# Fitting a minibinder to a DUF6894 domain from Bosea

A helical glutamate stands out on our target, the DUF6894 domain-containing protein from Bosea. The starting minibinder meets it with salt bridges, side-chain packing and a backbone hydrogen bond.

Target: MPRFFITSDDGNGAVSHDGPVEFPDRNTATRDAQSSLADVAREKLPGVRRFKSSVKVDDEAGDEVYRASLEFKGQTGAEIRMAADESSDEADRAADDVAASLRSKPS

Starting binder: SREVIQDVPKKDIKPDRPVVVTITAPDGRRYRVEILRLDSDDKAEVTVAGKTFTVNINESFPMYQVIEGVLFAFRRAGDVLRIRVTVN

Predicted complex (target, then binder):
């Protein structure tokens, strides 16, 4: 049965598992790695606003057969409103600058 | 592939004596799994079929062990240590 090396990283550094893991084929190893990323996401949510997790699968020859990453970014309504207010303020400032520039130019 | 899931409550994994569960693998083989909390909040010592290894009971990404051609995967799932046993 073919063997694979699995490395995971949740943003705190890569973690390699002890020794190789046997799977019937590379597709099975790949699906397991994908499922494992989903499990990490399930455990981190709903508790975080942001995370990134990744997995890497290598065969015994050292060839990389799979790599995946999963990133979550969420915003609260307050964060969305704050961003909208900052964007509106920037737009207002830019409009004021343009108006001031037009007033100072003789026509 | 065929698999069986055995969940062990983390509150039962203590340093004073091992938690013991018997898991019937998909092919009918029975495994006595002993789990002893280490001095760390994160780590437990697991013994299966005479093989002893350390797992992280708070890690969501599985830790794998192959024993007699059977794949054991250990990960945190909420309040439990989830043991997935796969026969390919």
């Amino acid at each position: 049965m073919p063997r694979f090396f699995i490395t995971s990283d949740d943003g705190n550094g890569a973690v390699s598992h002890d020794g190789p893991v046997e799977f019937p084929d590379r597709n099975t190893a790949t699906r397991d790695a994908q499922s494992s990323l989903a499990d990490v996401a399930r455990e981190k949510l709903p508790g975080v606003r942001r995370f990134k997790s990744s997995v890497k699968v290598d065969d015994e020859a050292g060839d990389e057969v799979y790599r995946a990453s999963l990133e979550f970014k969420g915003q609260t309504g307050a964060e969305i409103r704050m961003a909208a207010d900052e964007s509106s303020d920037e737009a207002d400032r830019a409009a004021d600058d343009v108006a001031a520039s037009l007033r100072s130019k003789p026509s | 592939s065929r698999e069986v899931i055995q969940d062990v409550p983390k509150k039962d994994i203590k340093p004073d004596r091992p938690v013991v569960v018997t898991i019937t693998a998909p092919d009918g083989r029975r495994y006595r799994v002993e789990i002893l909390r280490l001095d760390s909040d994160d780590k437990a010592e697991v013994t299966v079929a005479g093989k002893t290894f350390t797992v992280n009971i708070n890690e969501s990404f599985p830790m794998y062990q192959v024993i007699e051609g059977v794949l054991f995967a250990f990960r945190r799932a909420g309040d439990v240590l989830r043991i997935r046993v796969t026969v390919n």

All structures and outcomes here are computed, so real binding may differ.

That glutamate is the target's E43, which forms an acidic stripe with D39 and D32. Beside it, the binder's F61 rests among the target's I6, S8, S36, V40 and V55. Binder residues discussed below are numbered 59 or above, target residues 55 or below. Each variant is built on, and compared with, the best design so far, the incumbent.

## 1. F61→D + R75→K + R76→Q

With F61→D + R75→K + R76→Q, predicted affinity decreases sharply. No reliable pose emerges. The variant puts a carboxylate into a largely hydrophobic pocket and alters the arginines paired with the target's D39 and E43. Any of these swaps could be responsible.

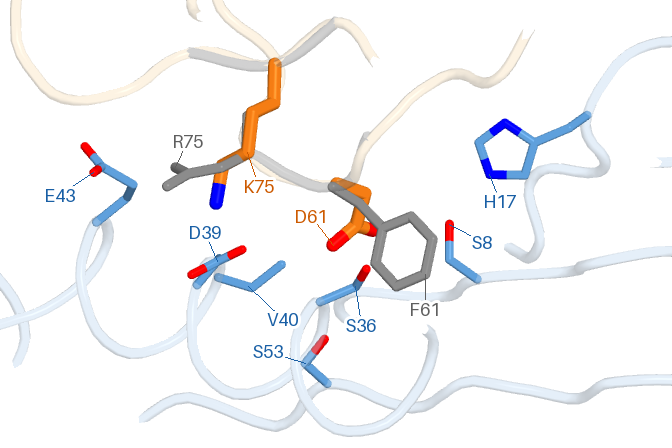
F61→D and R75→K overlaid on the earlier pose near S36, D39, V40 and E43, with old side chains gray, new ones orange and target residues blue. In every panel, a dashed line is a polar contact in that particular model; a bond that most other predictions lack is treated as absent in the text.

## 2. S60→F + M63→H + L81→F

S60→F + M63→H + L81→F gives a better predicted binder, which becomes the incumbent. Loop residue F60 keeps serine's contacts with the target's V40 and E43 and also reaches K44. Position 63 goes from grazing H17 to grazing D18, while strand position 81 makes no consistent contact before or after. Broader packing by the F60 ring is plausible, but no swap is tested alone.

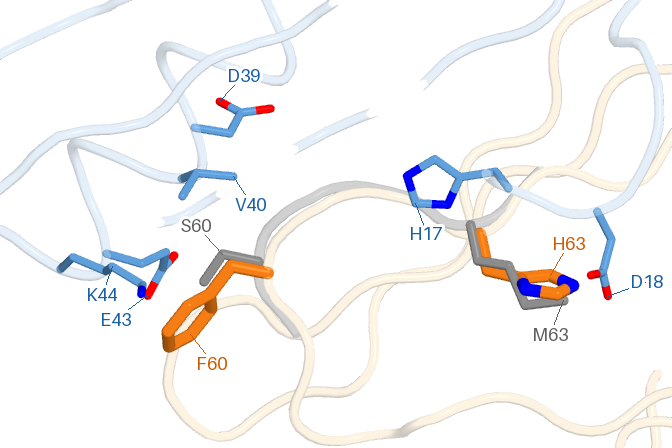
S60→F and M63→H beside the target's H17, D18, V40, E43 and K44.

## 3. F60→K + R75→Y + R76→N

F60→K + R75→Y + R76→N is predicted to destabilize the complex severely. The binder finds no convincing placement. Lysine replaces a ring that lay against the target's V40 and K44, and neither tyrosine nor asparagine offers a charge to D39 or E43. The effects cannot be separated.

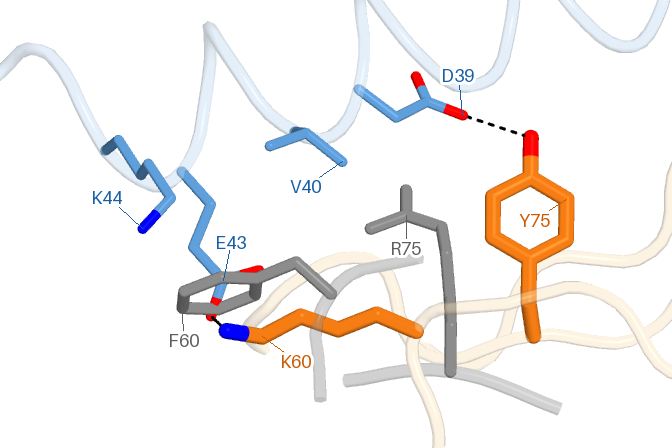
F60→K and R75→Y near the target's D39, V40, E43 and K44.

## 4. R76→Q

R76→Q alone makes a poorer predicted binder. In the incumbent this strand arginine only brushes the target's E43, as does the glutamine, so contacts do not explain the loss. Longer-range attraction to the acidic helix might.

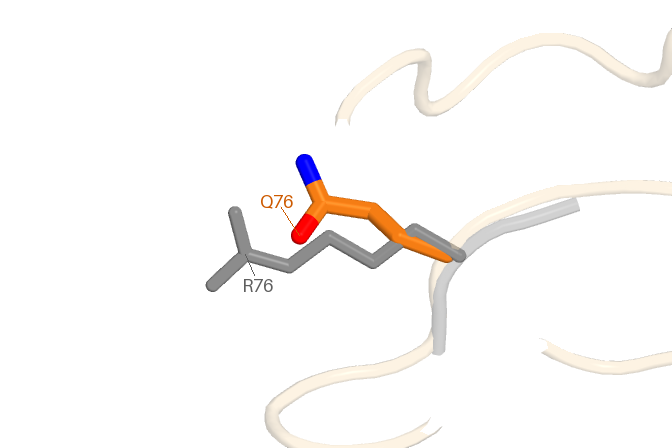
R76→Q, with no target residue close enough to be drawn.

## 5. L71→R

Predicted affinity increases with L71→R, and the swap is carried forward. Like leucine, this strand arginine lies against the target's V21 and F23, but it adds a hydrogen bond to the E22 backbone. The binder's V66 also gains contact with V21. Arginine's aliphatic stem apparently does leucine's job while its tip finds a polar partner.

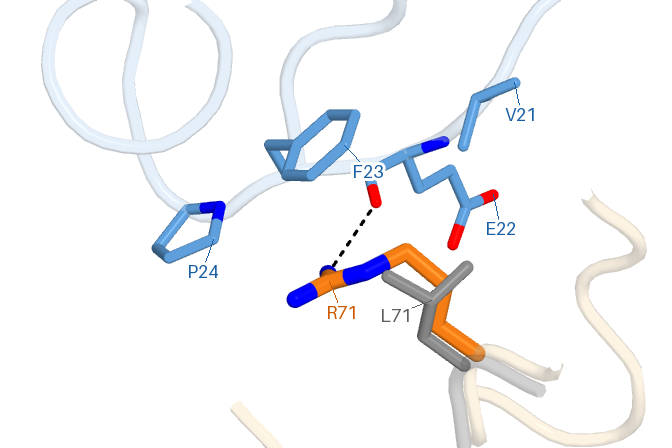
L71→R beside the target's V21, E22, F23 and P24.

## 6. R75→E

R75→E yields a far poorer predicted binder. R75 reaches from its strand to form salt bridges with the target's D39 and E43, and with glutamate there the pose becomes uncertain. The likely cause is repulsion replacing attraction.

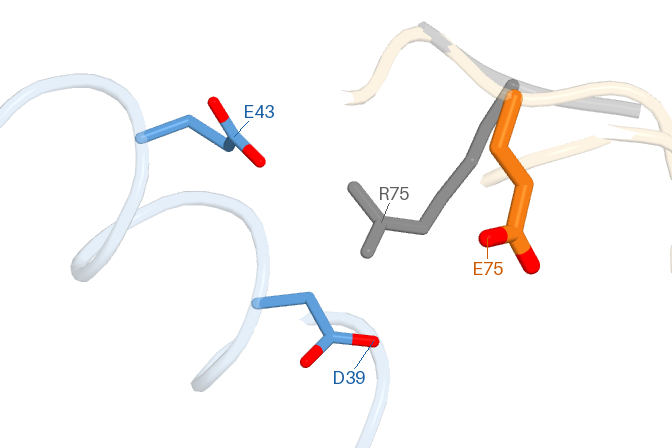
R75→E overlaid on the earlier pose, facing the target's D39 and E43.

## 7. F60→E + H63→Q + R75→N

For F60→E + H63→Q + R75→N, predicted affinity decreases steeply. Again there is no dependable pose. An acid replaces the ring beside the target's E43, position 75 loses its charge, and the marginal H17 contact at 63 is disturbed. The first two look more damaging, though that is inference.

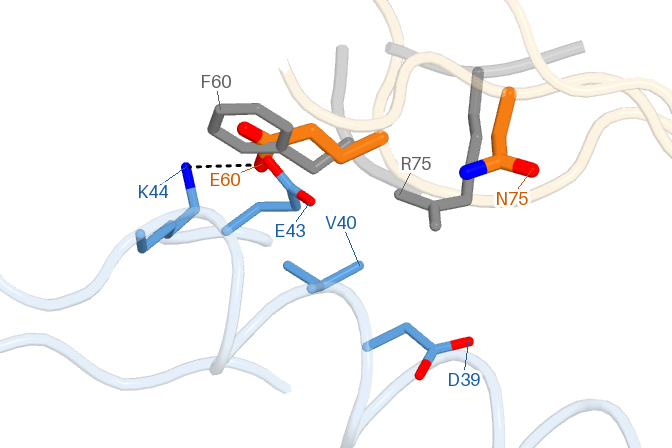
F60→E and R75→N near the target's D39, V40, E43 and K44.

## 8. P62→A

P62→A is predicted to destabilize the complex greatly. In the incumbent, P62 sits against the target's S36 and its backbone hydrogen-bonds to H17; the variant has no settled pose. Proline restricts the backbone, so it may hold the loop carrying F60 and F61 in shape.

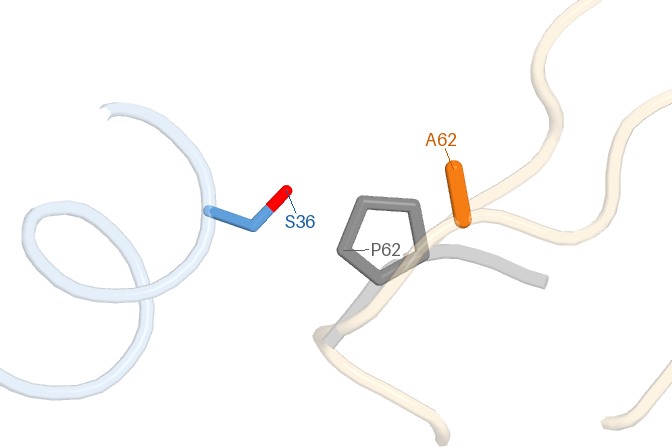
P62→A next to the target's S36.

## 9. R71→I

R71→I produces a much poorer predicted binder. Isoleucine retains the target's F23 but loses V21 and the hydrogen bond to E22. Since leucine also touched V21, the problem may involve isoleucine's β-branched shape as well as the missing polar tip.

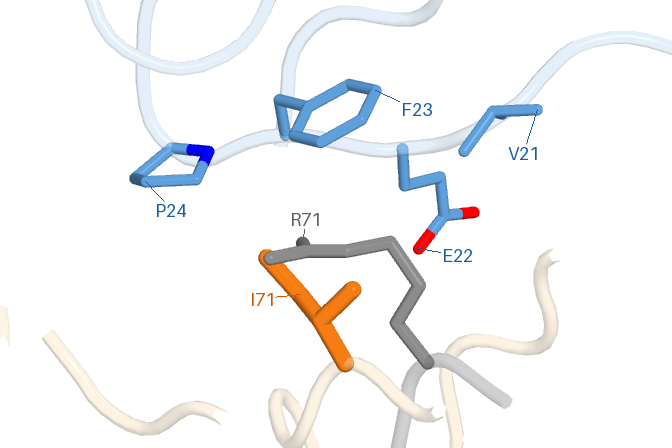
R71→I beside the target's V21, E22, F23 and P24.

## 10. F61→N

With F61→N, predicted affinity decreases drastically. Asparagine hydrogen-bonds to the target's S8 and the V15 backbone and lies against both residues, but gives up I6, S36, V40 and V55. The binder's V66 and R71 also leave V21, while Y64 picks up F23. New hydrogen bonds seem poor compensation for a ring that fills the pocket.

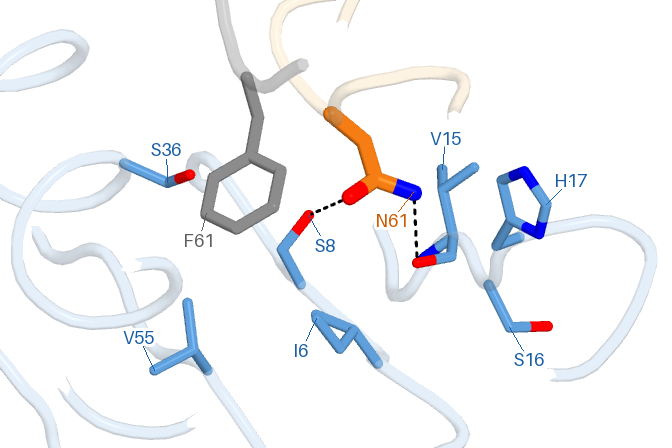
F61→N among the target's I6, S8, V15, S36 and V55.

## 11. R76→E

R76→E is predicted to destabilize the complex heavily. No trustworthy pose remains, although the arginine only skims the target's E43. A neutral residue here hurts and a negative one hurts more, which fits an electrostatic role.

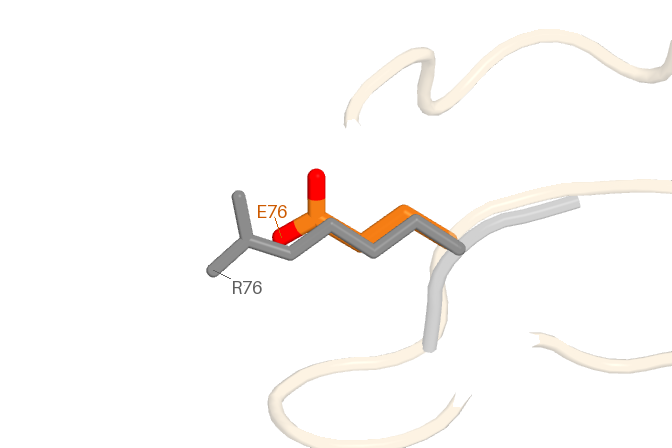
R76→E, with no target residue near enough to appear.

## 12. Y64→K

Y64→K is a better predicted binder and takes over as incumbent. From its strand, tyrosine touched the target's I6, H17, V21 and D32 and hydrogen-bonded to D32 and S36. Lysine gives up I6 and H17, keeps V21 and the S36 bond, and forms a salt bridge with D32.

The neighbours adjust too. The binder's R71 pairs with D32, P62 reaches D39 and R75 settles against E43. V66 and R71 leave V21, and the binder's E59 is no longer close to the like-charged D10. Better charge matching appears to outweigh the lost packing.

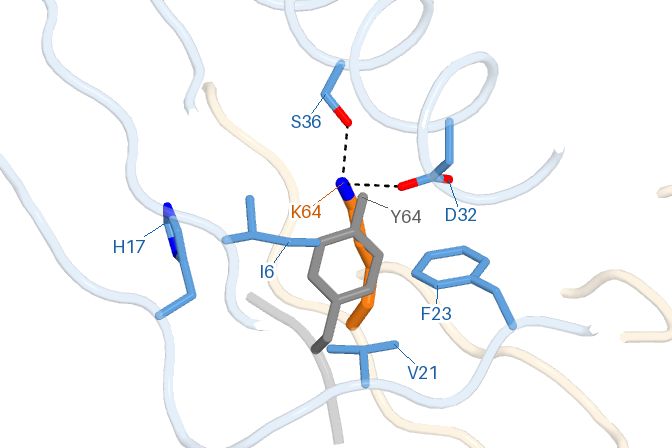
Y64→K among the target's I6, H17, V21, D32 and S36.

## 13. N88→D

N88→D leaves predicted affinity essentially unchanged, and the incumbent stays. The binder's last residue trades a hydrogen bond to the target's E22 backbone for packing on P24, and the R71–D32 salt bridge disappears. This terminus seems tolerant, and that bridge may not be essential.

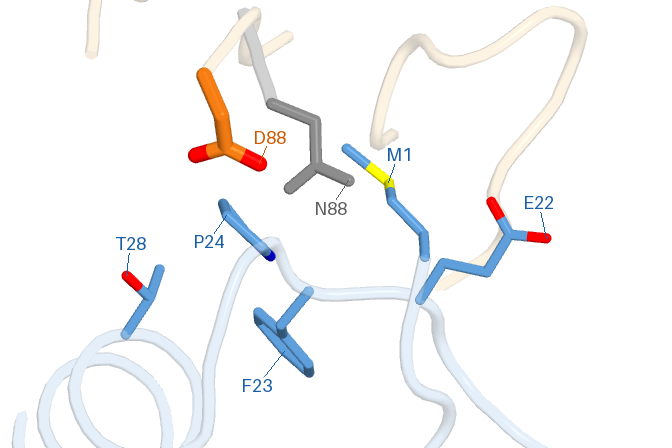
N88→D near the target's M1, E22, F23 and P24.

## 14. K64→M

Predicted affinity decreases by a wide margin with K64→M. Methionine lies against the target's V21 and F23 but makes no bonds to D32 or S36, and the binder's P62 loses D39. Tyrosine and lysine both donate hydrogen bonds to D32 and S36, suggesting that this position needs a polar tip.

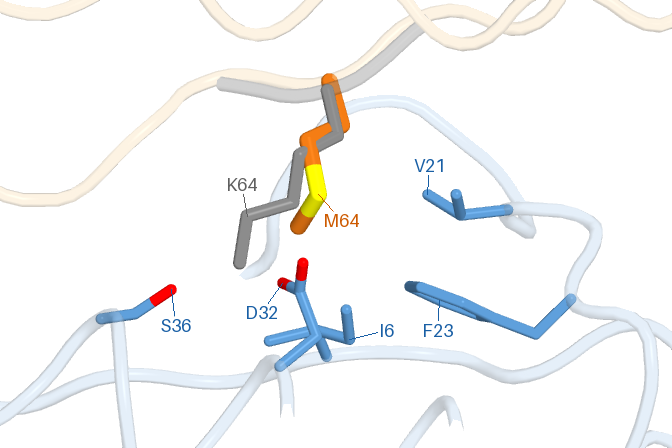
K64→M among the target's V21, F23, D32 and S36.

## 15. P62→F

P62→F makes a dramatically poorer predicted binder. Proline fits against the target's S36 and D39, whereas phenylalanine leaves the pose unresolved. With both a smaller and a larger replacement faring badly, proline's backbone constraint is the simplest explanation.

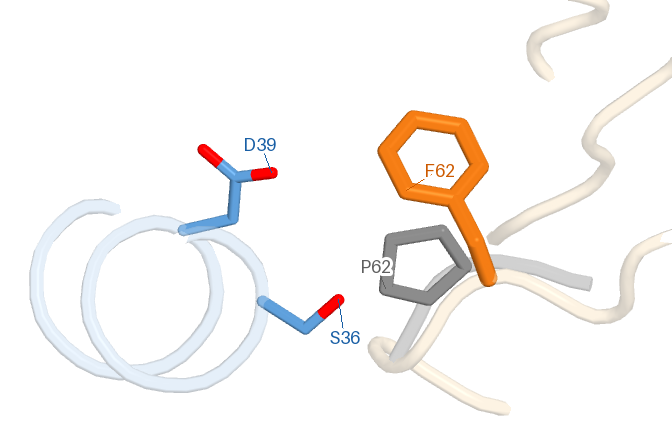
P62→F beside the target's S36 and D39.

## 16. R84→Q

R84→Q is predicted to destabilize the complex. This strand arginine, paired with the target's D32 at the start, now bridges to D39, and glutamine makes no lasting contact. The R71–D32 bridge and R75's packing on E43 also go. R84 probably helps seat the binder along the acidic helix.

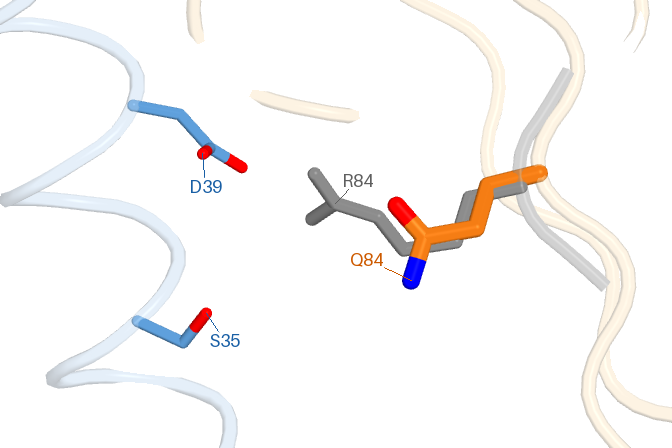
R84→Q near the target's S35 and D39.

## What this target wants

The best design is variant 12, carrying S60→F + M63→H + Y64→K + L71→R + L81→F. It is a far better predicted binder than the start, with a confidently modelled interface.

Final binder: SREVIQDVPKKDIKPDRPVVVTITAPDGRRYRVEILRLDSDDKAEVTVAGKTFTVNINEFFPHKQVIEGVRFAFRRAGDVFRIRVTVN

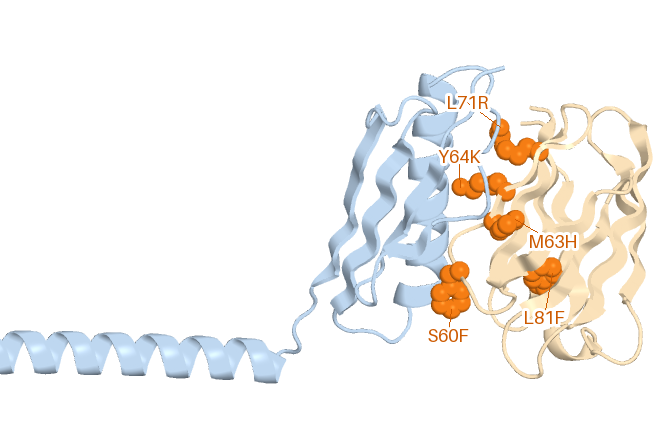
The final complex, target pale blue and binder pale orange, with side chains that differ from the start as orange spheres.

The predictions favor a hydrophobic anchor flanked by positive charge. The binder's F61 fills the pocket around the target's I6, V40 and V55, and P62 appears to shape its loop. A ring at 60 covers V40, E43 and K44, though its benefit is never isolated.

Along the target's acidic helix, they favor lysine at 64 for D32 and S36, arginine at 75 for D39 and E43, and arginine at 84 for D39. Arginine also suits 71, where it combines F23 packing with a polar partner, and 76, despite little direct contact. Position 88 accepts asparagine or aspartate.

They disfavor acids at 75 or 76, glutamine at 76 or 84, a small polar residue at 61, replacing P62, and purely hydrophobic side chains at 64 or 71.